Mutating a nanobody against acetolactate synthase

The target is acetolactate synthase from Acidobacteriota, an enzyme of branched-chain amino acid synthesis. The chain used here may be just one domain of it.

Target sequence: MPKATQFTLSHEDRPGMLAHTAKVLGAANVNILACLTTTSAGEGVTHLIVDNADRAKKALASAGLSYTETDVLQVELRNIPGALGEFASKLAEKDINITLGYQTAAKSSKKASVVLAVSDLDQAADIR

The binder is a 112-residue nanobody (VHH), numbered sequentially along its chain rather than by an antibody scheme.

Starting sequence: EVQLVESGGGLVQAGGSLRLSCVASGITISTDVIAWYRQPPGNERDWVATIYLDIKFYADSVKGRFTVSRDNAKNTLYLQMNSLEPEDTATYYCWDIERNIWGQGTLVTVSS

A model of the two together, with the target as the first chain:
Amino acid sequence: MPKATQFTLSHEDRPGMLAHTAKVLGAANVNILACLTTTSAGEGVTHLIVDNADRAKKALASAGLSYTETDVLQVELRNIPGALGEFASKLAEKDINITLGYQTAAKSSKKASVVLAVSDLDQAADIR
Amino acid sequence: EVQLVESGGGLVQAGGSLRLSCVASGITISTDVIAWYRQPPGNERDWVATIYLDIKFYADSVKGRFTVSRDNAKNTLYLQMNSLEPEDTATYYCWDIERNIWGQGTLVTVSS
């Protein structure tokens, strides 16, 4: 459970790029569980966690969308002040670097889902 | 009734050009994700190009030679094919990915 496959797509930095990818996945009945889109040096990058990686791969390929896959840490934390800081401190104590992170929680939710790309996934996955 | 109908296929010599059309009826395709596929004789369908709004992607084998475009007033998708090679010989299909609707195809034959 603490490990997940993250899909990464590089694309032009312009309107419609996330909508395009999401429409392709939706047509294949693939749910996007987490998403982060960023821009760097004029290039857009979209990171996705999905509920069915195999179906996502087929759908993206069928539409001609290029992607890479990376294993990431996906953890559920209490949705309270200090929870992320406490978890991140445990990673730091193990000399584990966080290279990418995004978190989602509804205001009323008791839990938050956090996605972290880390320098040592196996060691990170053992932290409680 | 919803249909996609391809046209513009034919016989052309290597180095030549063709323009294929895909006319949609019963739906408006202006905001749909639509692709061109081709099926060479005796082979499976291969992806050629995809368009969403003005966002376009191409297979490596056709990049620089083929251009996909859309005319929303005519509810029509186009595939401009230049510098054709014998390996481009195939039946060409348009596919509305979101609706899972395929056209009947149009045959392109490129002679040496």

The site on the target combines helical residues (M17, A19, H20, K23, V24, A27, S62 and A63) with loop residues (R14, P15, G16, G64 and L65). Much of it is small or nonpolar, but R14 and K23 carry positive charges, and H20 offers a ring that can both pack and hydrogen bond. All structures and binding changes described here are a computational model's predictions, not laboratory observations.

The nanobody meets this site with its three variable loops, the CDRs, and part of its framework. CDR1 and CDR2 cover the stretch from R14 to K23, while CDR3 reaches K23, S62 and A63. In the framework, the binder's Y37 hydrogen bonds to the backbone of S62, and its W47 lies against A63 and G64. Each mutant is made from the current lead and compared with it, beginning with the starting design.

1. Y52A is predicted to impair binding severely. The binder's Y52, in CDR2, rests against the target's G16, A19, H20 and K23. Alanine keeps only a methyl group in place of that broad ring, and the mutant cannot be placed reliably on the target. Losing so much packing surface is the likely cause.

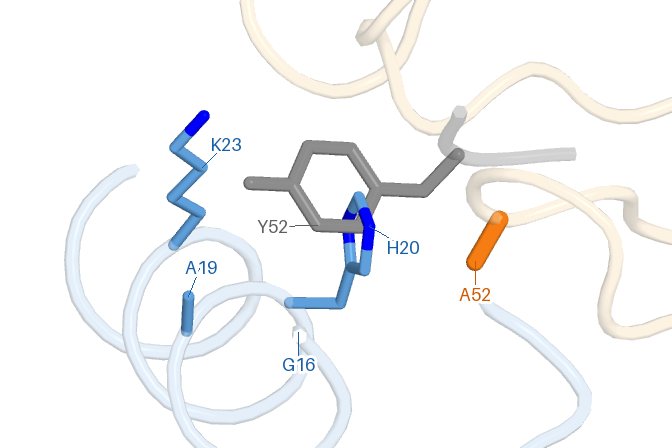
Y52A beside the target's G16, A19, H20 and K23, with the old side chain in gray, the new one in orange and target residues in blue. Here and below, any dashes link polar atoms that lie close in one sampled model; the text follows the consensus of the predictions, so the two can differ.

2. With T31D, predicted affinity decreases. The binder's T31, in CDR1, only grazes the target's K23, and the aspartate version has no dependable binding position. A negative charge near a lysine might look attractive, but nothing shows a salt bridge forming. So faint an original contact does not explain the loss.

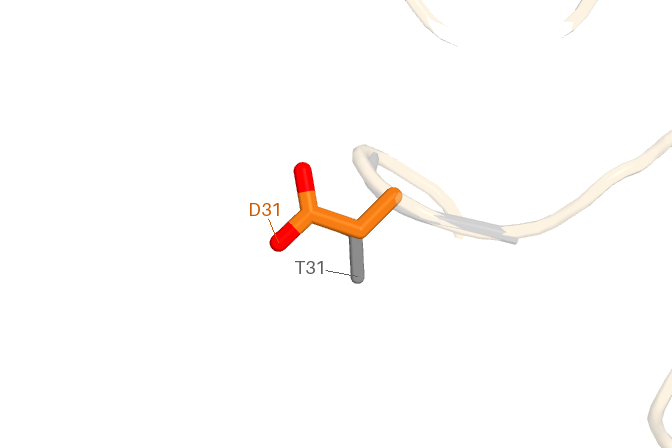
T31D laid onto the earlier design's pose, with no target residue near enough to draw.

3. I55P scores far below the current lead in predicted binding. In CDR2, I55 makes nonpolar contact with the target's G16 and M17; with proline, the arrangement of the complex becomes uncertain. Proline has less reach, lacks a backbone NH and restricts the backbone, so it may disturb both the packing and the loop's shape.

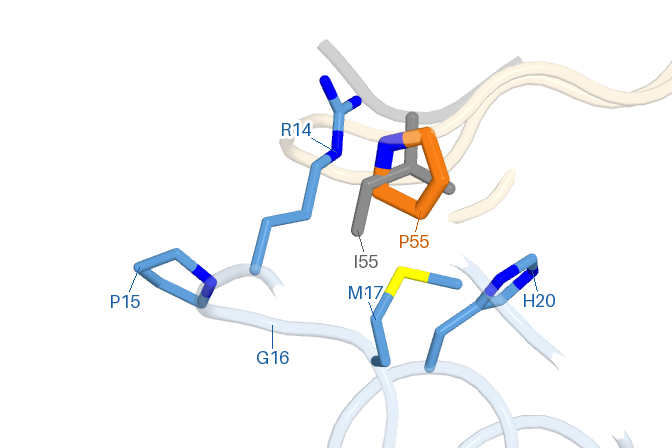
I55P laid onto the earlier design's pose, near the target's R14, P15, G16, M17 and H20.

4. Y52I brings a large decrease in predicted affinity. Isoleucine is hydrophobic, yet the model finds no convincing replacement for the tyrosine's fit against the target's G16, A19, H20 and K23. A branched side chain probably cannot cover this patch as a flat ring does.

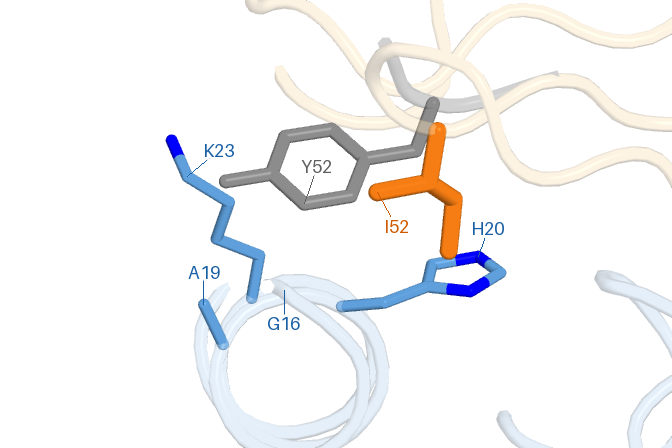
Y52I laid onto the earlier design's pose, with the target's G16, A19, H20 and K23.

5. For E98D, the model predicts much weaker binding. E98, in CDR3, both lies along the target's K23 and forms a salt bridge with it. Aspartate keeps the charge but is one methylene shorter, and the mutant's placement is unresolved. This suggests that the charge must be delivered at the right distance.

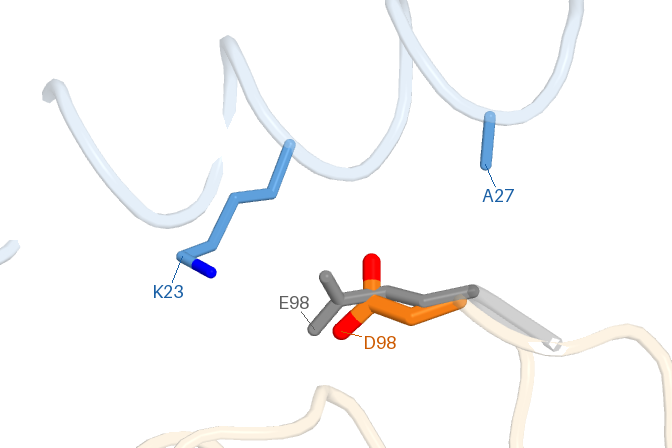
E98D laid onto the earlier design's pose, near the target's K23 and A27.

6. E98G is predicted to impair binding greatly. Glycine removes the side chain that pairs with the target's K23 and makes CDR3 more flexible, and no trustworthy complex emerges. Together with the aspartate result, this points to a need for glutamate's length as well as its charge.

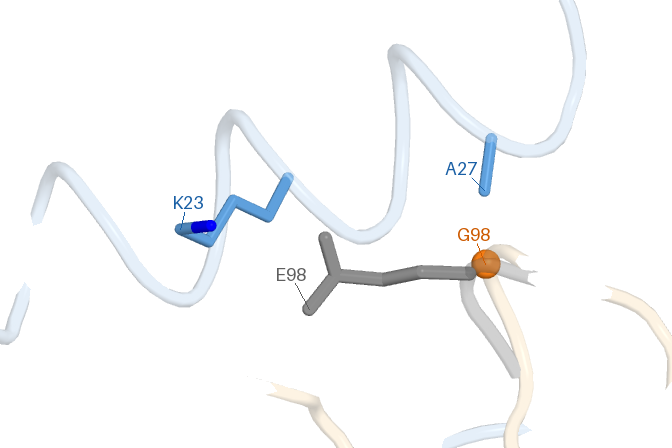
E98G laid onto the earlier design's pose, near the target's K23 and A27.

7. Predicted affinity decreases sharply with I97V. The binder's I97, also in CDR3, sits against the target's A63. Valine is just one carbon smaller, but the model is no longer sure where the nanobody sits. Since alanine protrudes so little, the binder may have to supply the reach. Even a conservative mutation can be costly.

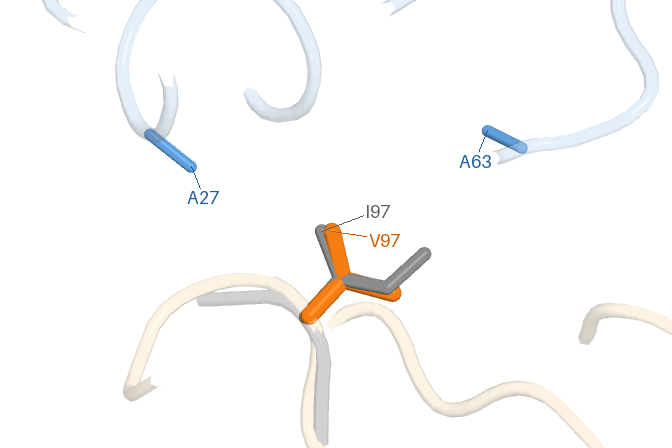
I97V with the target's A27 and A63.

8. Y52F is predicted to improve binding, and this mutant becomes the current lead. Phenylalanine lies against the target's G16, A19, H20 and K23 just as tyrosine does, so the contacts alone do not explain the gain. One possibility is that the tyrosine hydroxyl, which has no evident hydrogen-bond partner on the target, gives up water on binding for nothing in return.

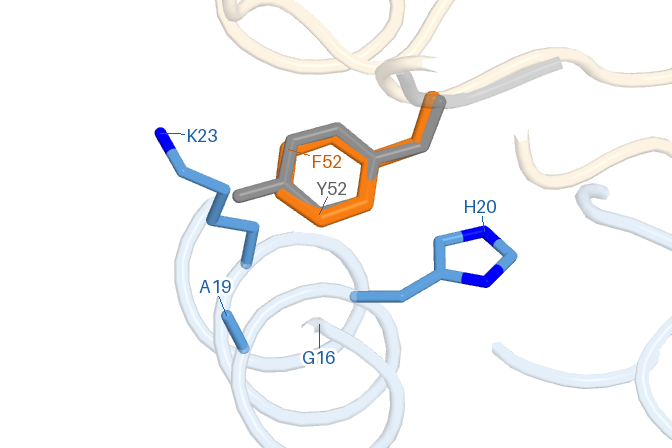
Y52F with the target's G16, A19, H20 and K23.

9. F52Q scores well below the new lead, a large loss in predicted affinity. Glutamine replaces the ring that covers the target's G16, A19, H20 and K23 with a flexible chain ending in a polar amide, and no clear binding mode remains. Length alone seems a poor substitute for an aromatic face.

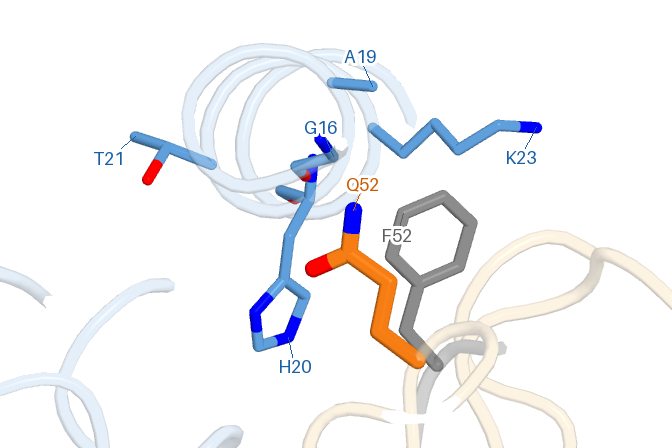
F52Q laid onto the earlier design's pose, near the target's G16, A19, H20, T21 and K23.

10. T50H is predicted to impair binding heavily. The binder's T50, in CDR2, hydrogen bonds to the backbone of the target's A63. Histidine can form hydrogen bonds too, but this mutant has no well-defined position on the target. Its ring may crowd the space and hold its polar atoms in the wrong place.

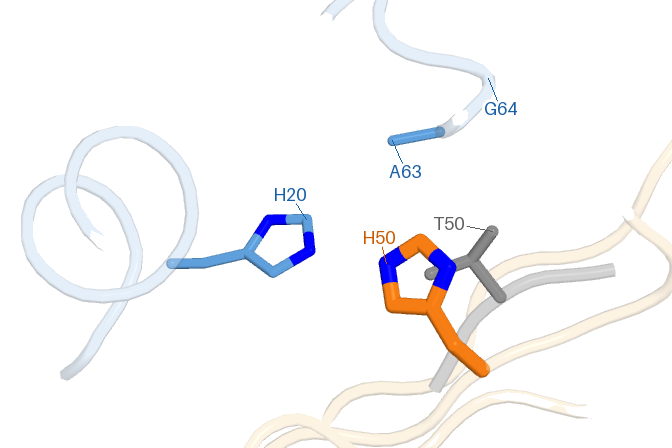
T50H with the target's H20, A63 and G64.

11. D54S lowers predicted affinity. In CDR2, D54 forms a salt bridge with the target's R14. Serine stays engaged with that arginine through hydrogen bonds, one involving backbone, but the pairing of opposite charges is gone. Neutral hydrogen bonds apparently do not make up for it.

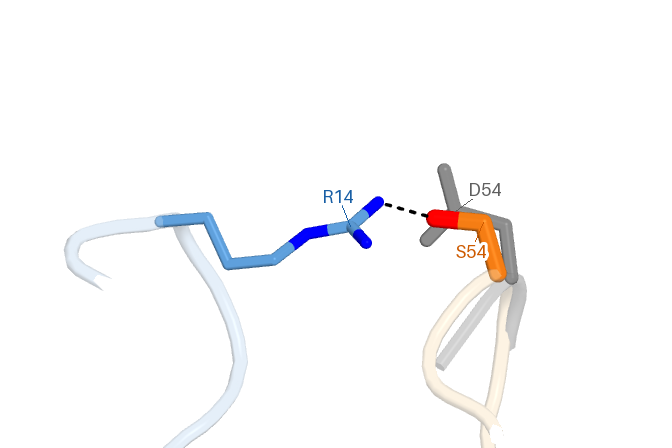
D54S with the target's R14.

12. With F52N, predicted binding falls far below that of the current lead. Asparagine's amide is flat, but it is small and polar beside the ring that spans the target's G16, A19, H20 and K23, and the modelled complex becomes unreliable. Alanine, isoleucine, glutamine and asparagine all lack an aromatic ring, which is probably their shared problem.

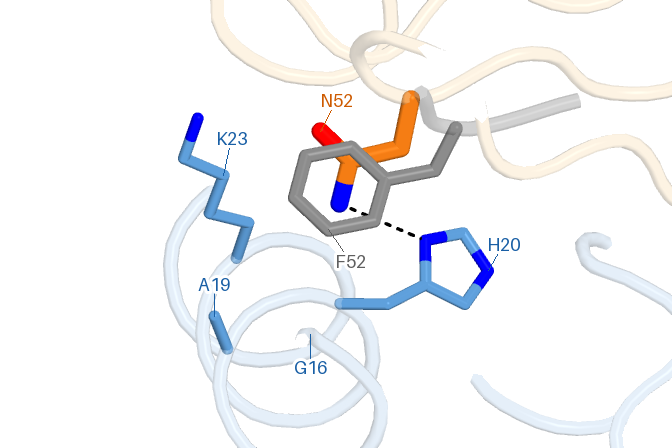
F52N with the target's G16, A19, H20 and K23.

13. T50Q produces a steep decrease in predicted affinity. Threonine holds its hydroxyl close to the binder's main chain, where it bonds to the backbone of the target's A63. Glutamine carries its polar group much farther out, and the model cannot settle on a fit. As with histidine, hydrogen-bonding ability seems of little use without the right geometry.

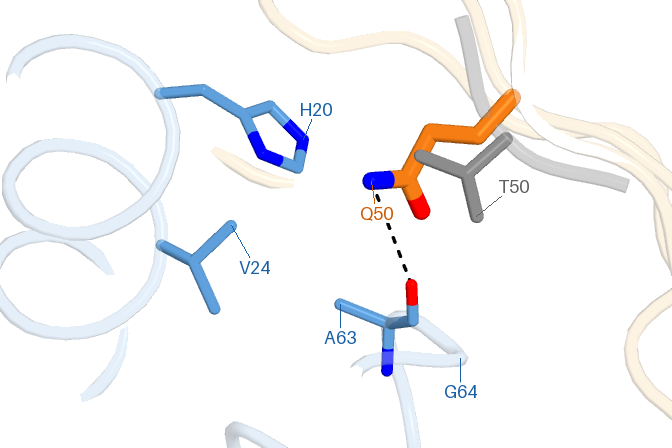
T50Q with the target's H20, V24, A63 and G64.

14. V33A is predicted to weaken binding greatly. V33, in CDR1, nestles against the target's H20 and K23, which the binder's F52 also touches. Alanine removes two methyl groups and leaves the docking in doubt, plausibly because a gap opens in this closely packed part of the interface.

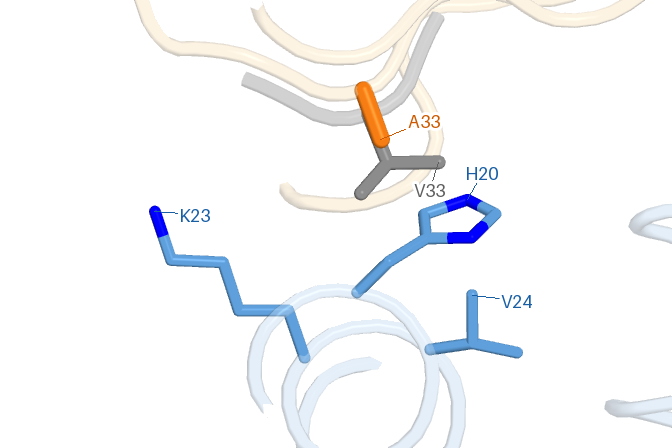
V33A with the target's H20, K23 and V24.

15. Predicted affinity increases with F57H, which joins Y52F in the current lead. F57, in CDR2, rests against the target's H20 and L65. Histidine keeps the contact with L65 and hydrogen bonds to H20. A polar ring may suit this spot because it can satisfy both a nonpolar neighbour and a polar one.

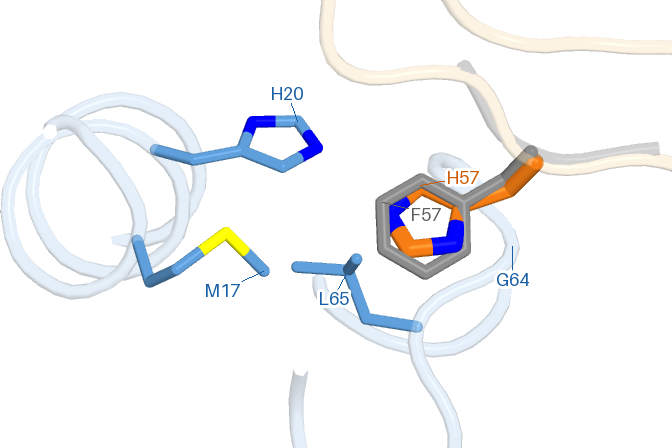
F57H with the target's M17, H20, G64 and L65.

16. T31D, now made in the lead carrying Y52F+F57H, leaves predicted binding about unchanged and is not kept. In this lead, T31 has a backbone hydrogen bond with the target's K23, whereas aspartate only brushes the lysine. That bond seems to contribute little. The same mutation lowers predicted affinity in the starting design, so its effect appears to depend on the rest of the binder.

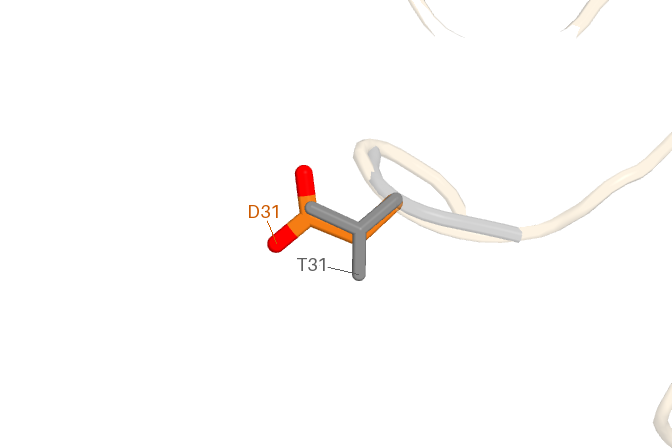
T31D, with no target residue close enough to be shown.

17. T50G scores far below the current lead for predicted affinity. The hydrogen bond to the backbone of the target's A63 disappears, glycine makes only glancing contact with S62, and the nanobody adopts a different pose. Because both larger side chains and none at all fare badly, crowding cannot be the whole story; threonine's well-placed hydroxyl probably helps anchor the binder.

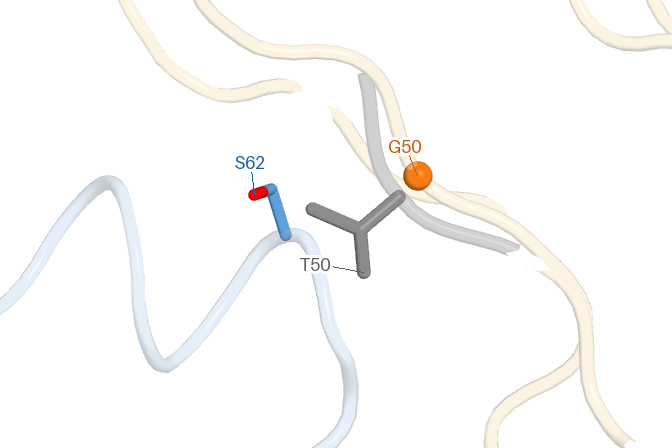
T50G near the target's S62, with the old binder laid onto the new pose.

18. I34M makes no appreciable difference to predicted affinity, and the current lead stays. At this CDR1 position, neither isoleucine nor methionine keeps steady contact with the target. Elsewhere, the hydrogen bond between the binder's H57 and the target's H20 is lost without an evident cost, so that bond may not be the whole reason histidine is favored.

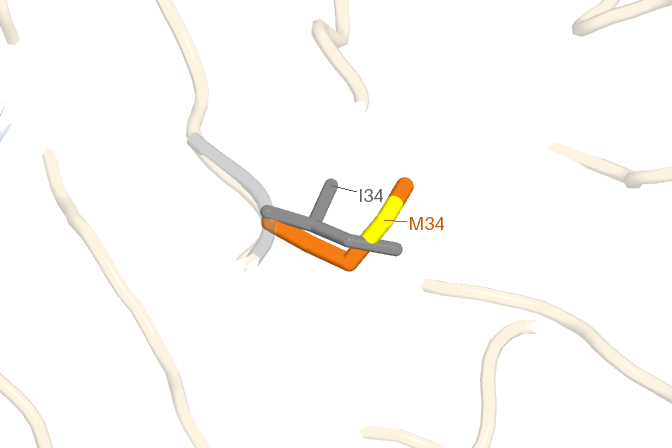
I34M, with no target residue within drawing range.

The best design overall is Y52F+F57H. Its predicted binding is far better than that of the starting design, although the modelled interface is only moderately confident.

Final sequence: EVQLVESGGGLVQAGGSLRLSCVASGITISTDVIAWYRQPPGNERDWVATIFLDIKHYADSVKGRFTVSRDNAKNTLYLQMNSLEPEDTATYYCWDIERNIWGQGTLVTVSS

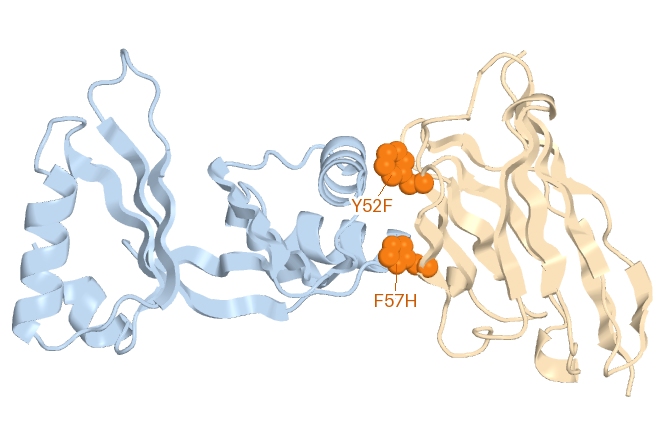
The whole final complex, with the target in pale blue, the binder in pale orange and the side chains changed by Y52F+F57H as orange spheres.

Against this target, the predictions favor close packing around H20 and K23. Binder position 52 needs an aromatic ring, preferably phenylalanine, to cover the surface from G16 to K23, with valine at 33 filling in alongside. At 57 they prefer histidine, which can touch L65 while offering H20 a polar partner. Isoleucine suits position 55, against G16 and M17, and position 97, against A63.

The target's positive charges are best met by aspartate at binder position 54 for R14 and glutamate at 98 for K23, and the backbone of A63 by the small, polar threonine at 50. The binder's Y37, W47 and W95 also contact the stretch from S62 to G64, but their importance is untested. The mutations tried at 31 and 34 offer no gain.

The predictions argue against non-aromatic residues at 52, proline at 55, a neutral serine at 54, shorter side chains at 33, 97 or 98, and either added bulk or glycine at 50. They favor keeping the size and reach of these contact residues while fine-tuning the polarity of the rings at 52 and 57.